# Side-chain changes at a nanobody interface with General stress protein 18

A tryptophan on a helix of General stress protein 18 marked the site examined here. Around it lay nonpolar side chains, several acidic residues and a strand running into a short loop. A nanobody (VHH) directed at this surface was changed stepwise, with each mutant built from and compared with the best design so far, called the incumbent. Every gain, loss and neutral result, like every structure, was a computational estimate rather than a measurement.

Target sequence: MTENANQNAPLTGKTVAFLATNGVEQVELTSPWEAVIAAGATPVLVSPESGTITAMQSDWDHGESFDVNTTVKDAKAEDFDGLVMPGGTLNADAMRVNKDAQAFVRAFFEQHKPVAAICHAPWTLIEAGVVEGRRLTSYPSLKTDLKNAGAQWVDEEVVVDNGLTTSRSPDDLDAFNAKVVEELSEGKHEDQTA

Starting nanobody: QVQLVESGGGSVQAGGSLRLSCAASGYTIGINVMGWFRQAPGKEREGVAALRTRSGSTYYADSVKGRFTVSLDNAKNTVYLQMNSLKPEDTALYYCAASVYLYVRGDDENYYNYWGQGTQVTVSA

The predicted pose of the binder on its target:
């Protein structure tokens, strides 16, 4: 018997922002992107760049290029039900210093919306000023940075703290994706704040 | 939420032309590919043509190459299928489809998330 797609589509009608730029770790973009589509959501690629971005694979090899749906300067958090931030060292390093990206990210916390970040993406959360007092994880090289920013860093494959979901690396993507879908289906968390 | 509405179907004699339109409305910013599929009576639905909305890259089924052209009017969020040199074998219900996937195989209906209701094209000998 064919499974009814509506019974397996808890994110129907939801729109999810994916914030990424050149150097994004390809699988950390494509895997959660496909997961939210499978759950019925519409993902949107938001970037400081217009046109296209080029992904990386394992920091050394260029991956595919992907069309940007809207720039971060033009995007408004109120148009999205949640935010996903893939990693990749070059992506996260460039993203963290972008003032429009910092403001865009902070707005999701102010609007009590789910935010997910994996690998090096939490560098941007530090710059946005949203990590103090939060329990979270990241790629291990960010541990000291996050602790110095006031976060409680833990070594777990997925951590959820009041609507903020974090994971460490591509090996964690199954757990990351499942929690991203779960948090988006739950919607706003009043305790998700800046 | 995206809605797709096809128009422009009809009857035409072999060798003739038709232009199908598909207007997309709702939250269209996440659409990466627009495509056309068709289903003849008793057959499986097959991909006909597709277009990446930002780059303009196109795909065509072998059976329609050189005869069909897909195009996009971004200002109207409307994709077109210009069908020339029509054959009786082109008779089918034509569907517009849209994809939000980053990577799309243009002929594979499993990569398309939104579908129109279809418009009938009938080509008589």
């Amino acid at each position: 018997m064919t499974e009814n797609a509506n019974q397996n589509a808890p994110l129907t009608g939801k729109t999810v922002a994916f914030l990424a730029t050149n150097g994004v770790e390809q699988v950390e973009l494509t895997s959660p992107w496909e997961a939210v589509i499978a759950a019925g959501a519409t993902p949107v690629l938001v970037s400081p760049e217009s046109g296209t971005i080029t992904a990386m694979q394992s920091d050394w090899d260029h991956g595919e290029s992907f069309d940007v749906n809207t720039t971060v300067k033009d995007a408004k958090a109120e148009d999205f039900d949640g935010l996903v931030m893939p990693g990749g060292t070059l992506n996260a390093d460039a993203m963290r210093v972008n003032k429009d990206a910092q403001a865009f990210v902070r707005a999701f916390f102010e609007q009590h919306k789910p935010v997910a970040a994996i690998c090096h993406a939490p560098w941007t959360l530090i710059e946005a000023g949203v990590v103090e007092g939060r329990r979270l994880t990241s790629y291990p090289s960010l541990k000291t940075d996050l602790k110095n920013a006031g976060a409680q860093w833990v070594d777990e494959e997925v951590v959820v703290d009041n609507g903020l979901t974090t994971s460490r690396s591509p090996d964690d993507l199954d757990a990351f994706n499942a929690k991203v879908v779960e948090e988006l289906s739950e919607g706003k968390h009043e305790d998700q704040t800046a | 939420q995206v809605q797709l509405v096809e128009s422009g179907g009809g009857s035409v004699q072999a060798g003739g032309s038709l232009r199908l339109s598909c207007a997309a409305s709702g939250y269209t910013i996440g659409i990466n590919v627009m495509g056309w599929f068709r289903q003849a009576p008793g057959k499986e639905r097959e991909g006909v043509a597709a277009l990446r909305t930002r780059s303009g890259s196109t795909y065509y089924a072998d059976s329609v190459k050189g005869r069909f052209t897909v195009s996009l009017d971004n200002a109207k969020n409307t994709v077109y299928l210009q069908m020339n040199s029509l054959k009786p074998e082109d008779t089918a219900l034509y569907y517009c489809a849209a994809s939000v996937y980053l990577y799309v195989r243009g002929d594979d209906e499993n990569y398309y998330n939104y579908w129109g209701q279809g418009t009938q094209v009938t080509v008589s000998a």

Residues were numbered sequentially along each chain, not by an antibody scheme. In the starting model, the binder's CDR1 lay against target T15, V44, N69 and T70, while CDR2 met target D67 and V68. CDR3 covered the helix bearing the tryptophan, W33, and reached target F66.

## CDR1 and its neighbouring loops

The N32Q mutant's predicted engagement with the target intensified greatly. In CDR1, the asparagine had hydrogen-bonded to target N69. Glutamine kept that bond and also reached the backbone of target D67, probably because its amide sits one methylene farther out. Binder S55 gained hydrogen bonding to D67 as well, while binder I29 lost its packing against N69 and binder Y114 its bond to target T42. The mutant became the incumbent.

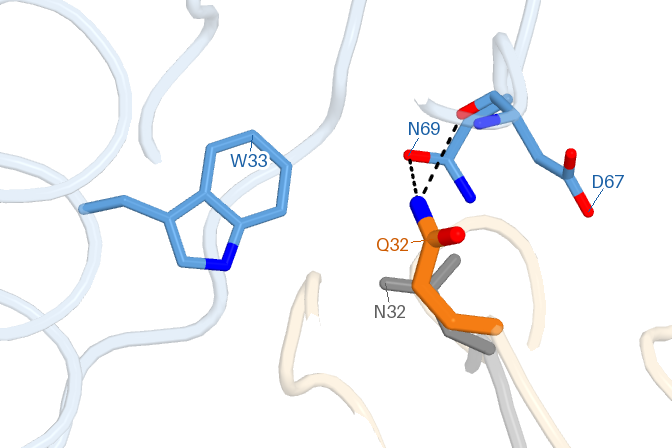
N32Q is shown with the old side chain in gray, the new one in orange, and target W33, D67 and N69 in blue. In every panel, a dashed line is a polar contact in that particular model; the description keeps to bonds found in a majority of the models.

In this binder, Y27H with Y101D did not appreciably alter predicted binding. Y27 in CDR1 had rested against target T15, T42 and V44, whereas histidine hydrogen-bonded to T15. Y101 in CDR3 had leaned on target I37, whereas aspartate only grazed W33 and I37. Binder S55 also lost its backbone bond to target D67. Neither tyrosine appeared indispensable, although opposing effects could have cancelled. The incumbent was retained.

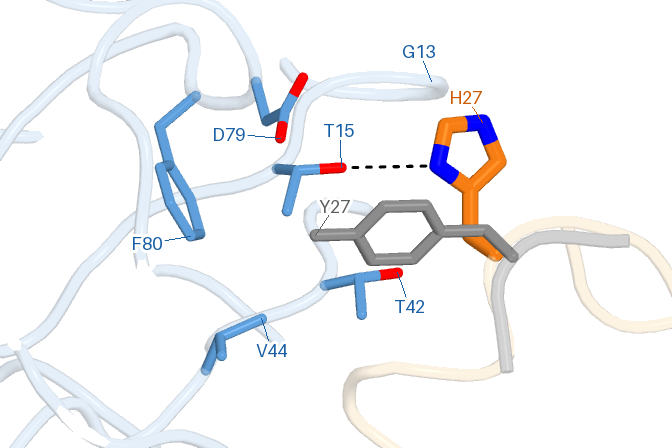
Y27H is shown beside target T15, T42 and V44.

Modelled binding, given Q32Y and R54Q, dropped sharply. Binder Q32 had linked target D67 and N69, and R54 in CDR2 had lain against D67 while bonding to the backbone of target V68. The mutant could not be placed reliably, so its contacts were unknown. A bulky ring and a shorter, uncharged side chain may have suited this polar stretch poorly. Neither change was kept.

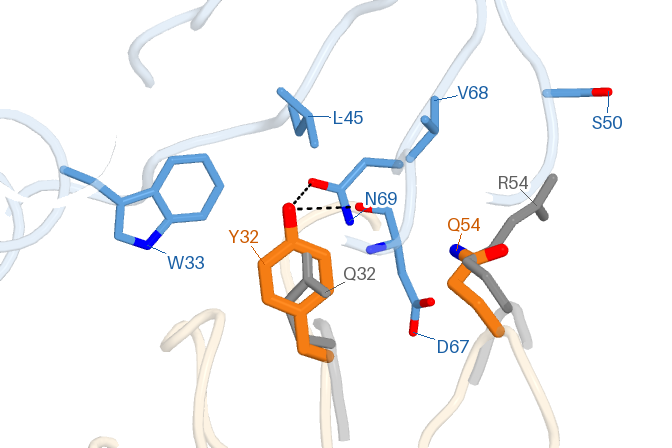
Q32Y and R54Q are shown with target W33, D67, V68 and N69.

Engagement of the G30P, L102V mutant likely faded severely. G30 in CDR1 had skimmed target T42, P43, V44 and N69, while L102 in CDR3 had nestled among target L29, T30, W33 and F66. No dependable arrangement of the complex emerged. Proline could have distorted the loop, or valine could have been too short for the nonpolar patch, and the pair was discarded.

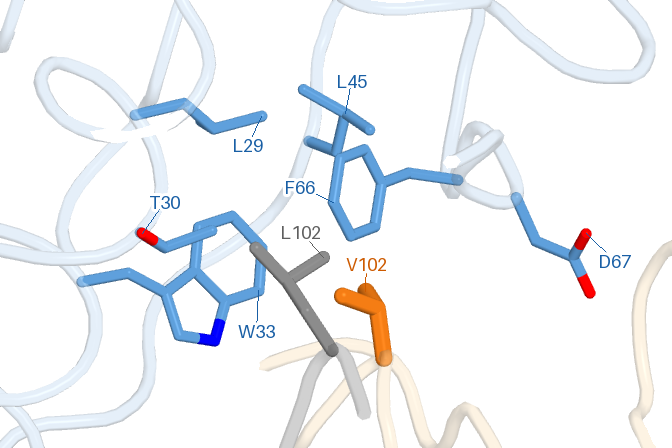
L102V is overlaid on the earlier design's pose near target L29, T30, W33 and F66.

## The D67 strand and the W33 helix

Together, G30A and S55R boosted predicted binding. Alanine made the same glancing contacts as glycine. In CDR2, serine had hydrogen-bonded to target D67, whereas arginine formed a salt bridge with it and lay along both D67 and target T52. Binder Y114 also regained its bond to target T42. A long cationic side chain meeting an acidic one was the more evident explanation, although the changes were not tested separately. Both entered the incumbent.

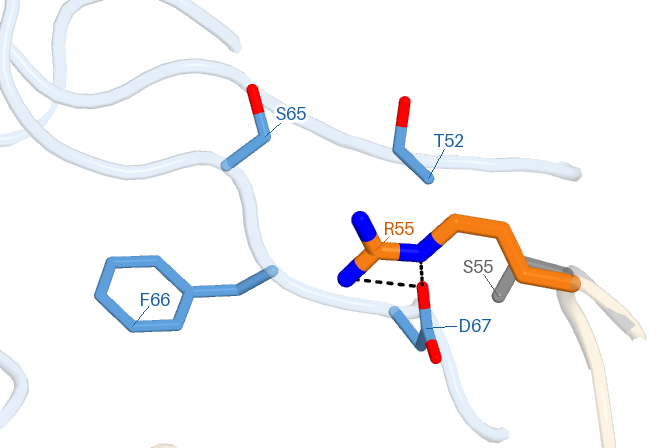
S55R is shown with target T52, S65, F66 and D67.

With Q32N and Y101I, computed binding fell steeply. Asparagine at binder position 32 held target N69 but no longer reached the D67 backbone. Isoleucine at 101 replaced the tyrosine's packing against target I37 with marginal contact to W33 and I37. Because Q32N reversed the earlier favorable single change, the shorter amide was the probable main cause. The incumbent stood.

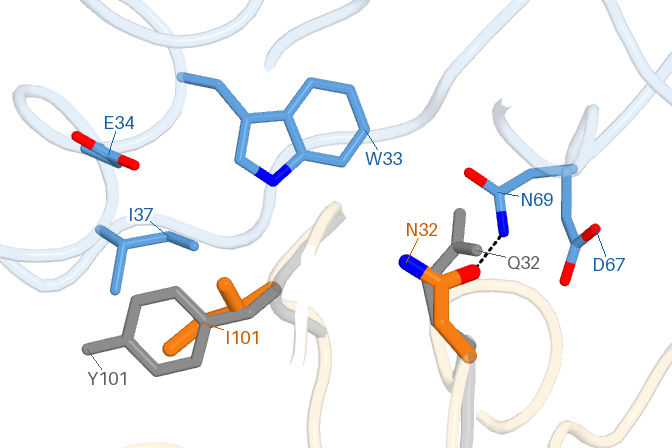
Q32N and Y101I are shown with target W33, I37, D67 and N69.

The Y101M mutant's engagement with the target likely remained steady. Methionine only brushed target W33 and I37, where tyrosine had sat firmly against I37. This isolated change suggested that the ring's packing contributed little, and it strengthened the case that position 32 explained the preceding loss. The incumbent kept its tyrosine.

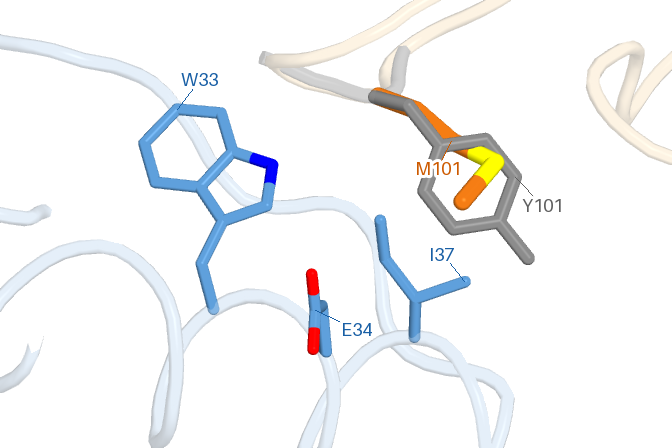
Y101M is shown beside target W33, E34 and I37.

Combining Q32I with V100L reduced predicted binding. Isoleucine, lacking an amide, gave up the hydrogen bonds to target D67 and N69 and made only faint contact there. In CDR3, leucine preserved the backbone bond from position 100 to target W33 but leaned on target T42 instead of I37, and binder Y114 lost its bond to T42. Either the missing polar group or the shifted packing could have been responsible. Neither change was carried forward.

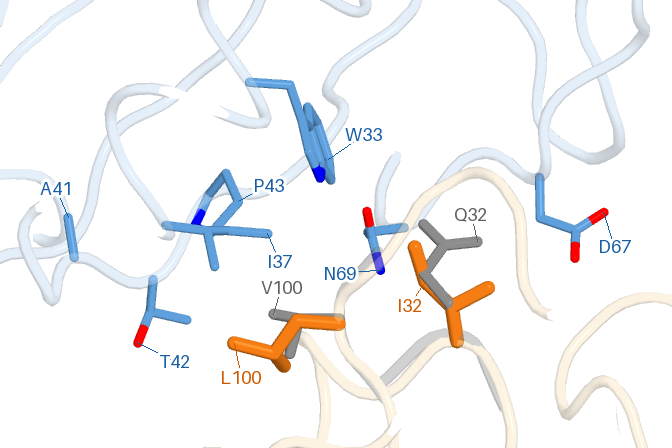
V100L and Q32I are shown with target W33, I37, T42, D67 and N69.

Expected binding, given R55N and L102F, dropped markedly. Asparagine at binder position 55 made no lasting contact, losing the salt bridge to target D67, although binder R54 acquired one and settled against target G51 and T52. Phenylalanine retained the leucine's partners and added target L45. However, binder Q32 lost its bonds to D67 and N69, and binder Y27 left target T42. The larger ring may have displaced the neighbouring loops, but its effect could not be separated from removal of the arginine. The mutant was set aside.

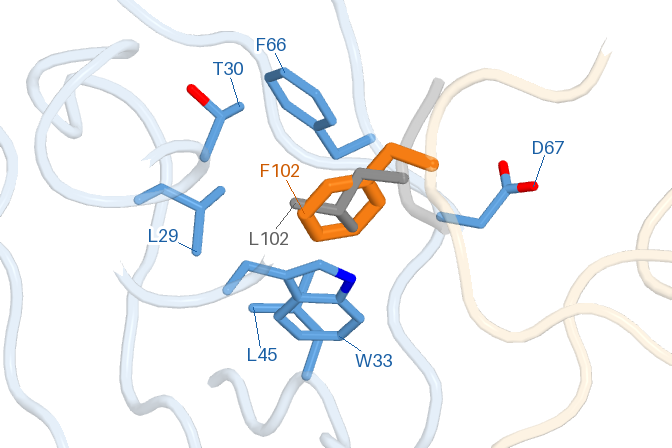
L102F is shown among target L29, T30, W33, L45 and F66.

## CDR3 along the helix and F66

The Y101R, Y103M mutant's engagement with the target likely intensified. Arginine exchanged the tyrosine's contact with target I37 for a salt bridge to target E34. Binder Y103 had made no consistent contact, whereas methionine settled against target F66. Charge pairing on the helix and a flexible nonpolar chain against an aromatic ring were both plausible contributors. The two changes joined the incumbent together.

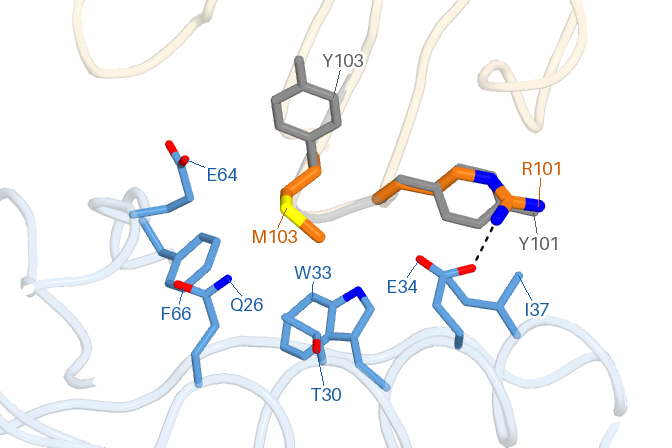
Y103M and Y101R are shown with target W33, E34, I37 and F66.

In this binder, L102I lowered computed binding. Isoleucine still met target L29, W33 and F66 but lost the leucine's contact with T30. Since the two side chains have the same size and similar hydrophobicity, the result pointed to shape, with branching nearer the backbone apparently filling the patch less well. Leucine was retained.

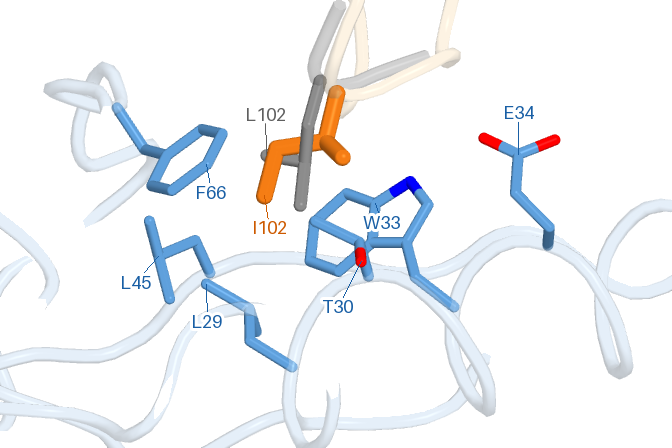
L102I is shown among target L29, T30, W33 and F66.

## The acidic residues and their surroundings

Predicted binding declined with R55K and R101K. In the incumbent, binder R55 lay against target T52 and D67, formed a salt bridge with D67 and bonded to the backbone of target S65. Lysine kept only the T52 contact. At binder position 101, by contrast, lysine preserved the salt bridge to target E34. The contacts therefore implicated position 55, where the broad, hydrogen-bonding guanidinium group seemed to offer more than charge alone. Both arginines stayed.

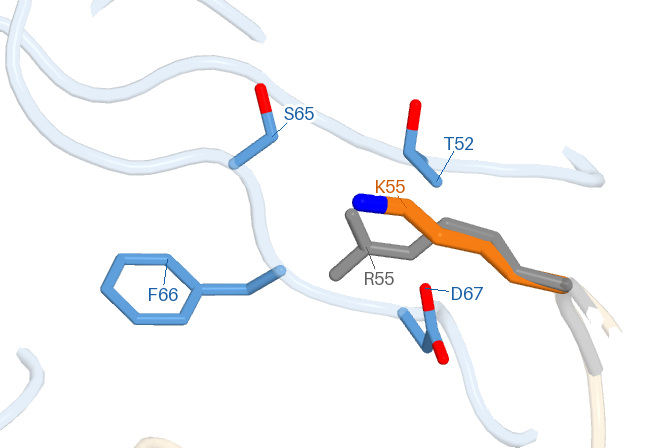
R55K is shown with target T52, S65, F66 and D67.

The I29Y, R55A mutant's modelled engagement faded greatly. In CDR1, tyrosine maintained the backbone bond to target N69 but rested on target V44 rather than T70, and binder Y27 lost its packing against target T42 and V44. Alanine at 55 scarcely reached target D67 and could replace none of the arginine's polar interactions. Both a disturbed CDR1 and the missing salt bridge may have mattered. The incumbent was unchanged.

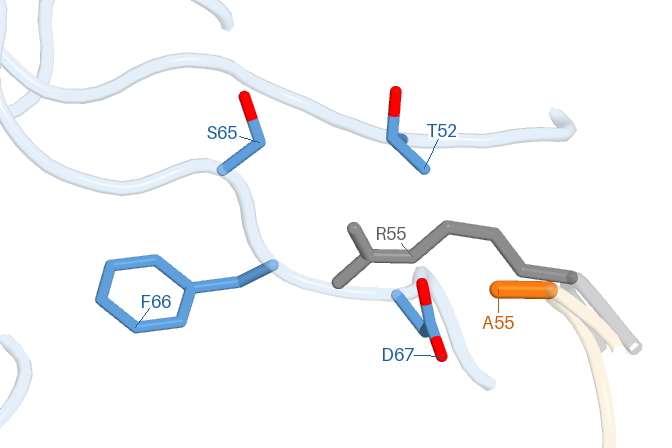
R55A is shown beside target T52, S65, F66 and D67.

Introducing R101G and L102R severely reduced predicted binding. These changes removed the side chain paired with target E34 and the leucine seated among target L29, T30, W33 and F66. The mutant's position on the target was too uncertain to assign contacts. A charge in the nonpolar patch would probably be costly to bury, and glycine may also have loosened CDR3. Neither was adopted.

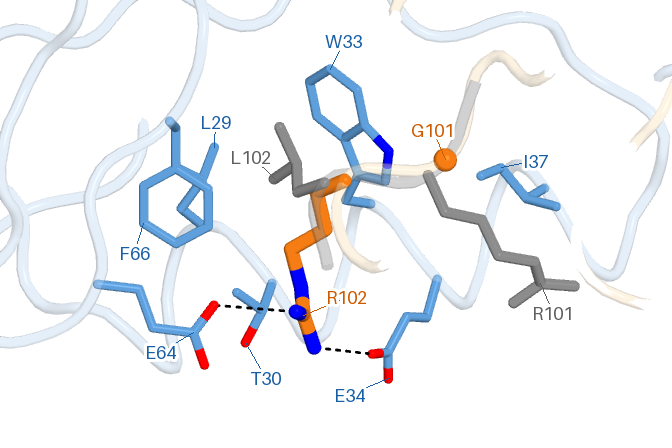
L102R and R101G are shown with target L29, T30, W33, E34 and F66.

Given Q32P and R54S, computed binding fell far below the incumbent's. Binder Q32 had bonded to target D67 and N69, while binder R54 had lain against those residues and bonded to the backbone of target V68 and N69. No trustworthy model of the complex resulted. Proline has no side-chain hydrogen-bonding group and serine has little reach, so this network presumably could not be maintained. The pair was rejected.

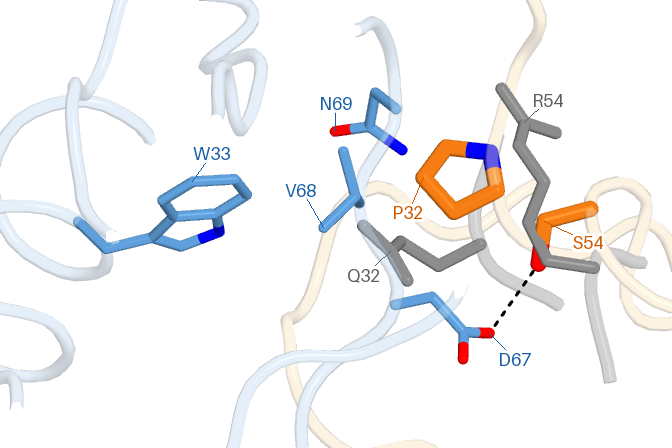
R54S and Q32P are shown with target W33, D67, V68 and N69.

## Nonpolar contacts at the rim

Engagement of the Y27F, V100A mutant likely weakened. Phenylalanine reproduced the tyrosine's packing against target T15, T42 and V44. Alanine kept the backbone bond to target W33 but no longer reached I37. The contacts pointed to the smaller side chain at binder position 100, though a role for the tyrosine hydroxyl was not excluded. The incumbent remained in place.

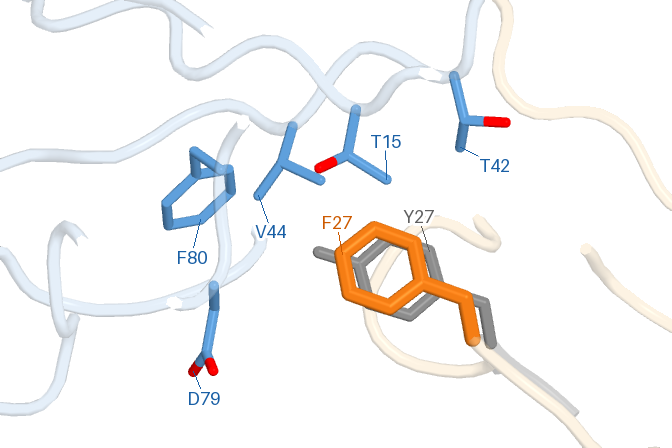
Y27F is shown beside target T15, T42 and V44.

In this binder, I29T with M103N diminished modelled binding. Threonine retained the backbone bond to target N69 but shifted its packing from target T70 to N69, and binder Y27 lost contact with target T42. Asparagine only skirted target E64 and F66, where methionine had lain against F66. Polar side chains seemed to suit one or both positions less well, and neither change was kept.

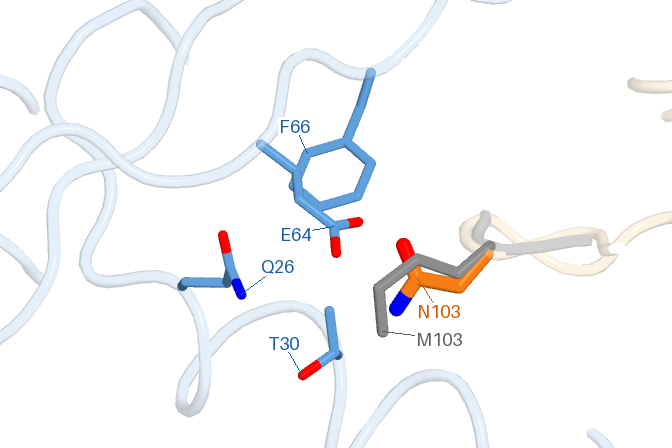
M103N is shown with target Q26, T30, E64 and F66.

## The whole interface

The best design overall carried G30A, N32Q, S55R, Y101R and Y103M. Its predicted binding was far better than that of the starting nanobody, and its interface was modelled with confidence.

Final nanobody: QVQLVESGGGSVQAGGSLRLSCAASGYTIAIQVMGWFRQAPGKEREGVAALRTRRGSTYYADSVKGRFTVSLDNAKNTVYLQMNSLKPEDTALYYCAASVRLMVRGDDENYYNYWGQGTQVTVSA

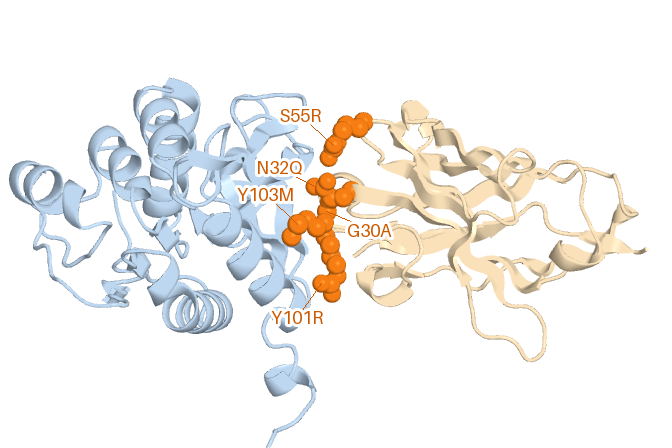
The final complex is shown with the target in pale blue, the binder in pale orange and the side chains that differ from the start as orange spheres.

The predictions favored long polar side chains along target D67 to N69, together with closely fitted nonpolar ones near target W33 and F66. Single changes gave the clearest support to glutamine at binder position 32, spanning D67 and N69, and to leucine at 102, filling the patch formed by target L29, T30, W33 and F66. Paired changes supported arginines at binder positions 54 and 55 around D67. Binder R52 also formed a salt bridge there but was never varied.

At the rim, less direct evidence favored a binder with an aromatic ring at 27, isoleucine at 29, valine at 100 and methionine at 103, while glycine and alanine both fitted at 30. Arginine at 101 paired with target E34, although that position had tolerated quite different side chains. The predictions argued against shortening or removing the amide at 32, replacing the CDR2 arginines, placing proline at 30 or 32, and altering the size, branching or charge of the leucine at 102.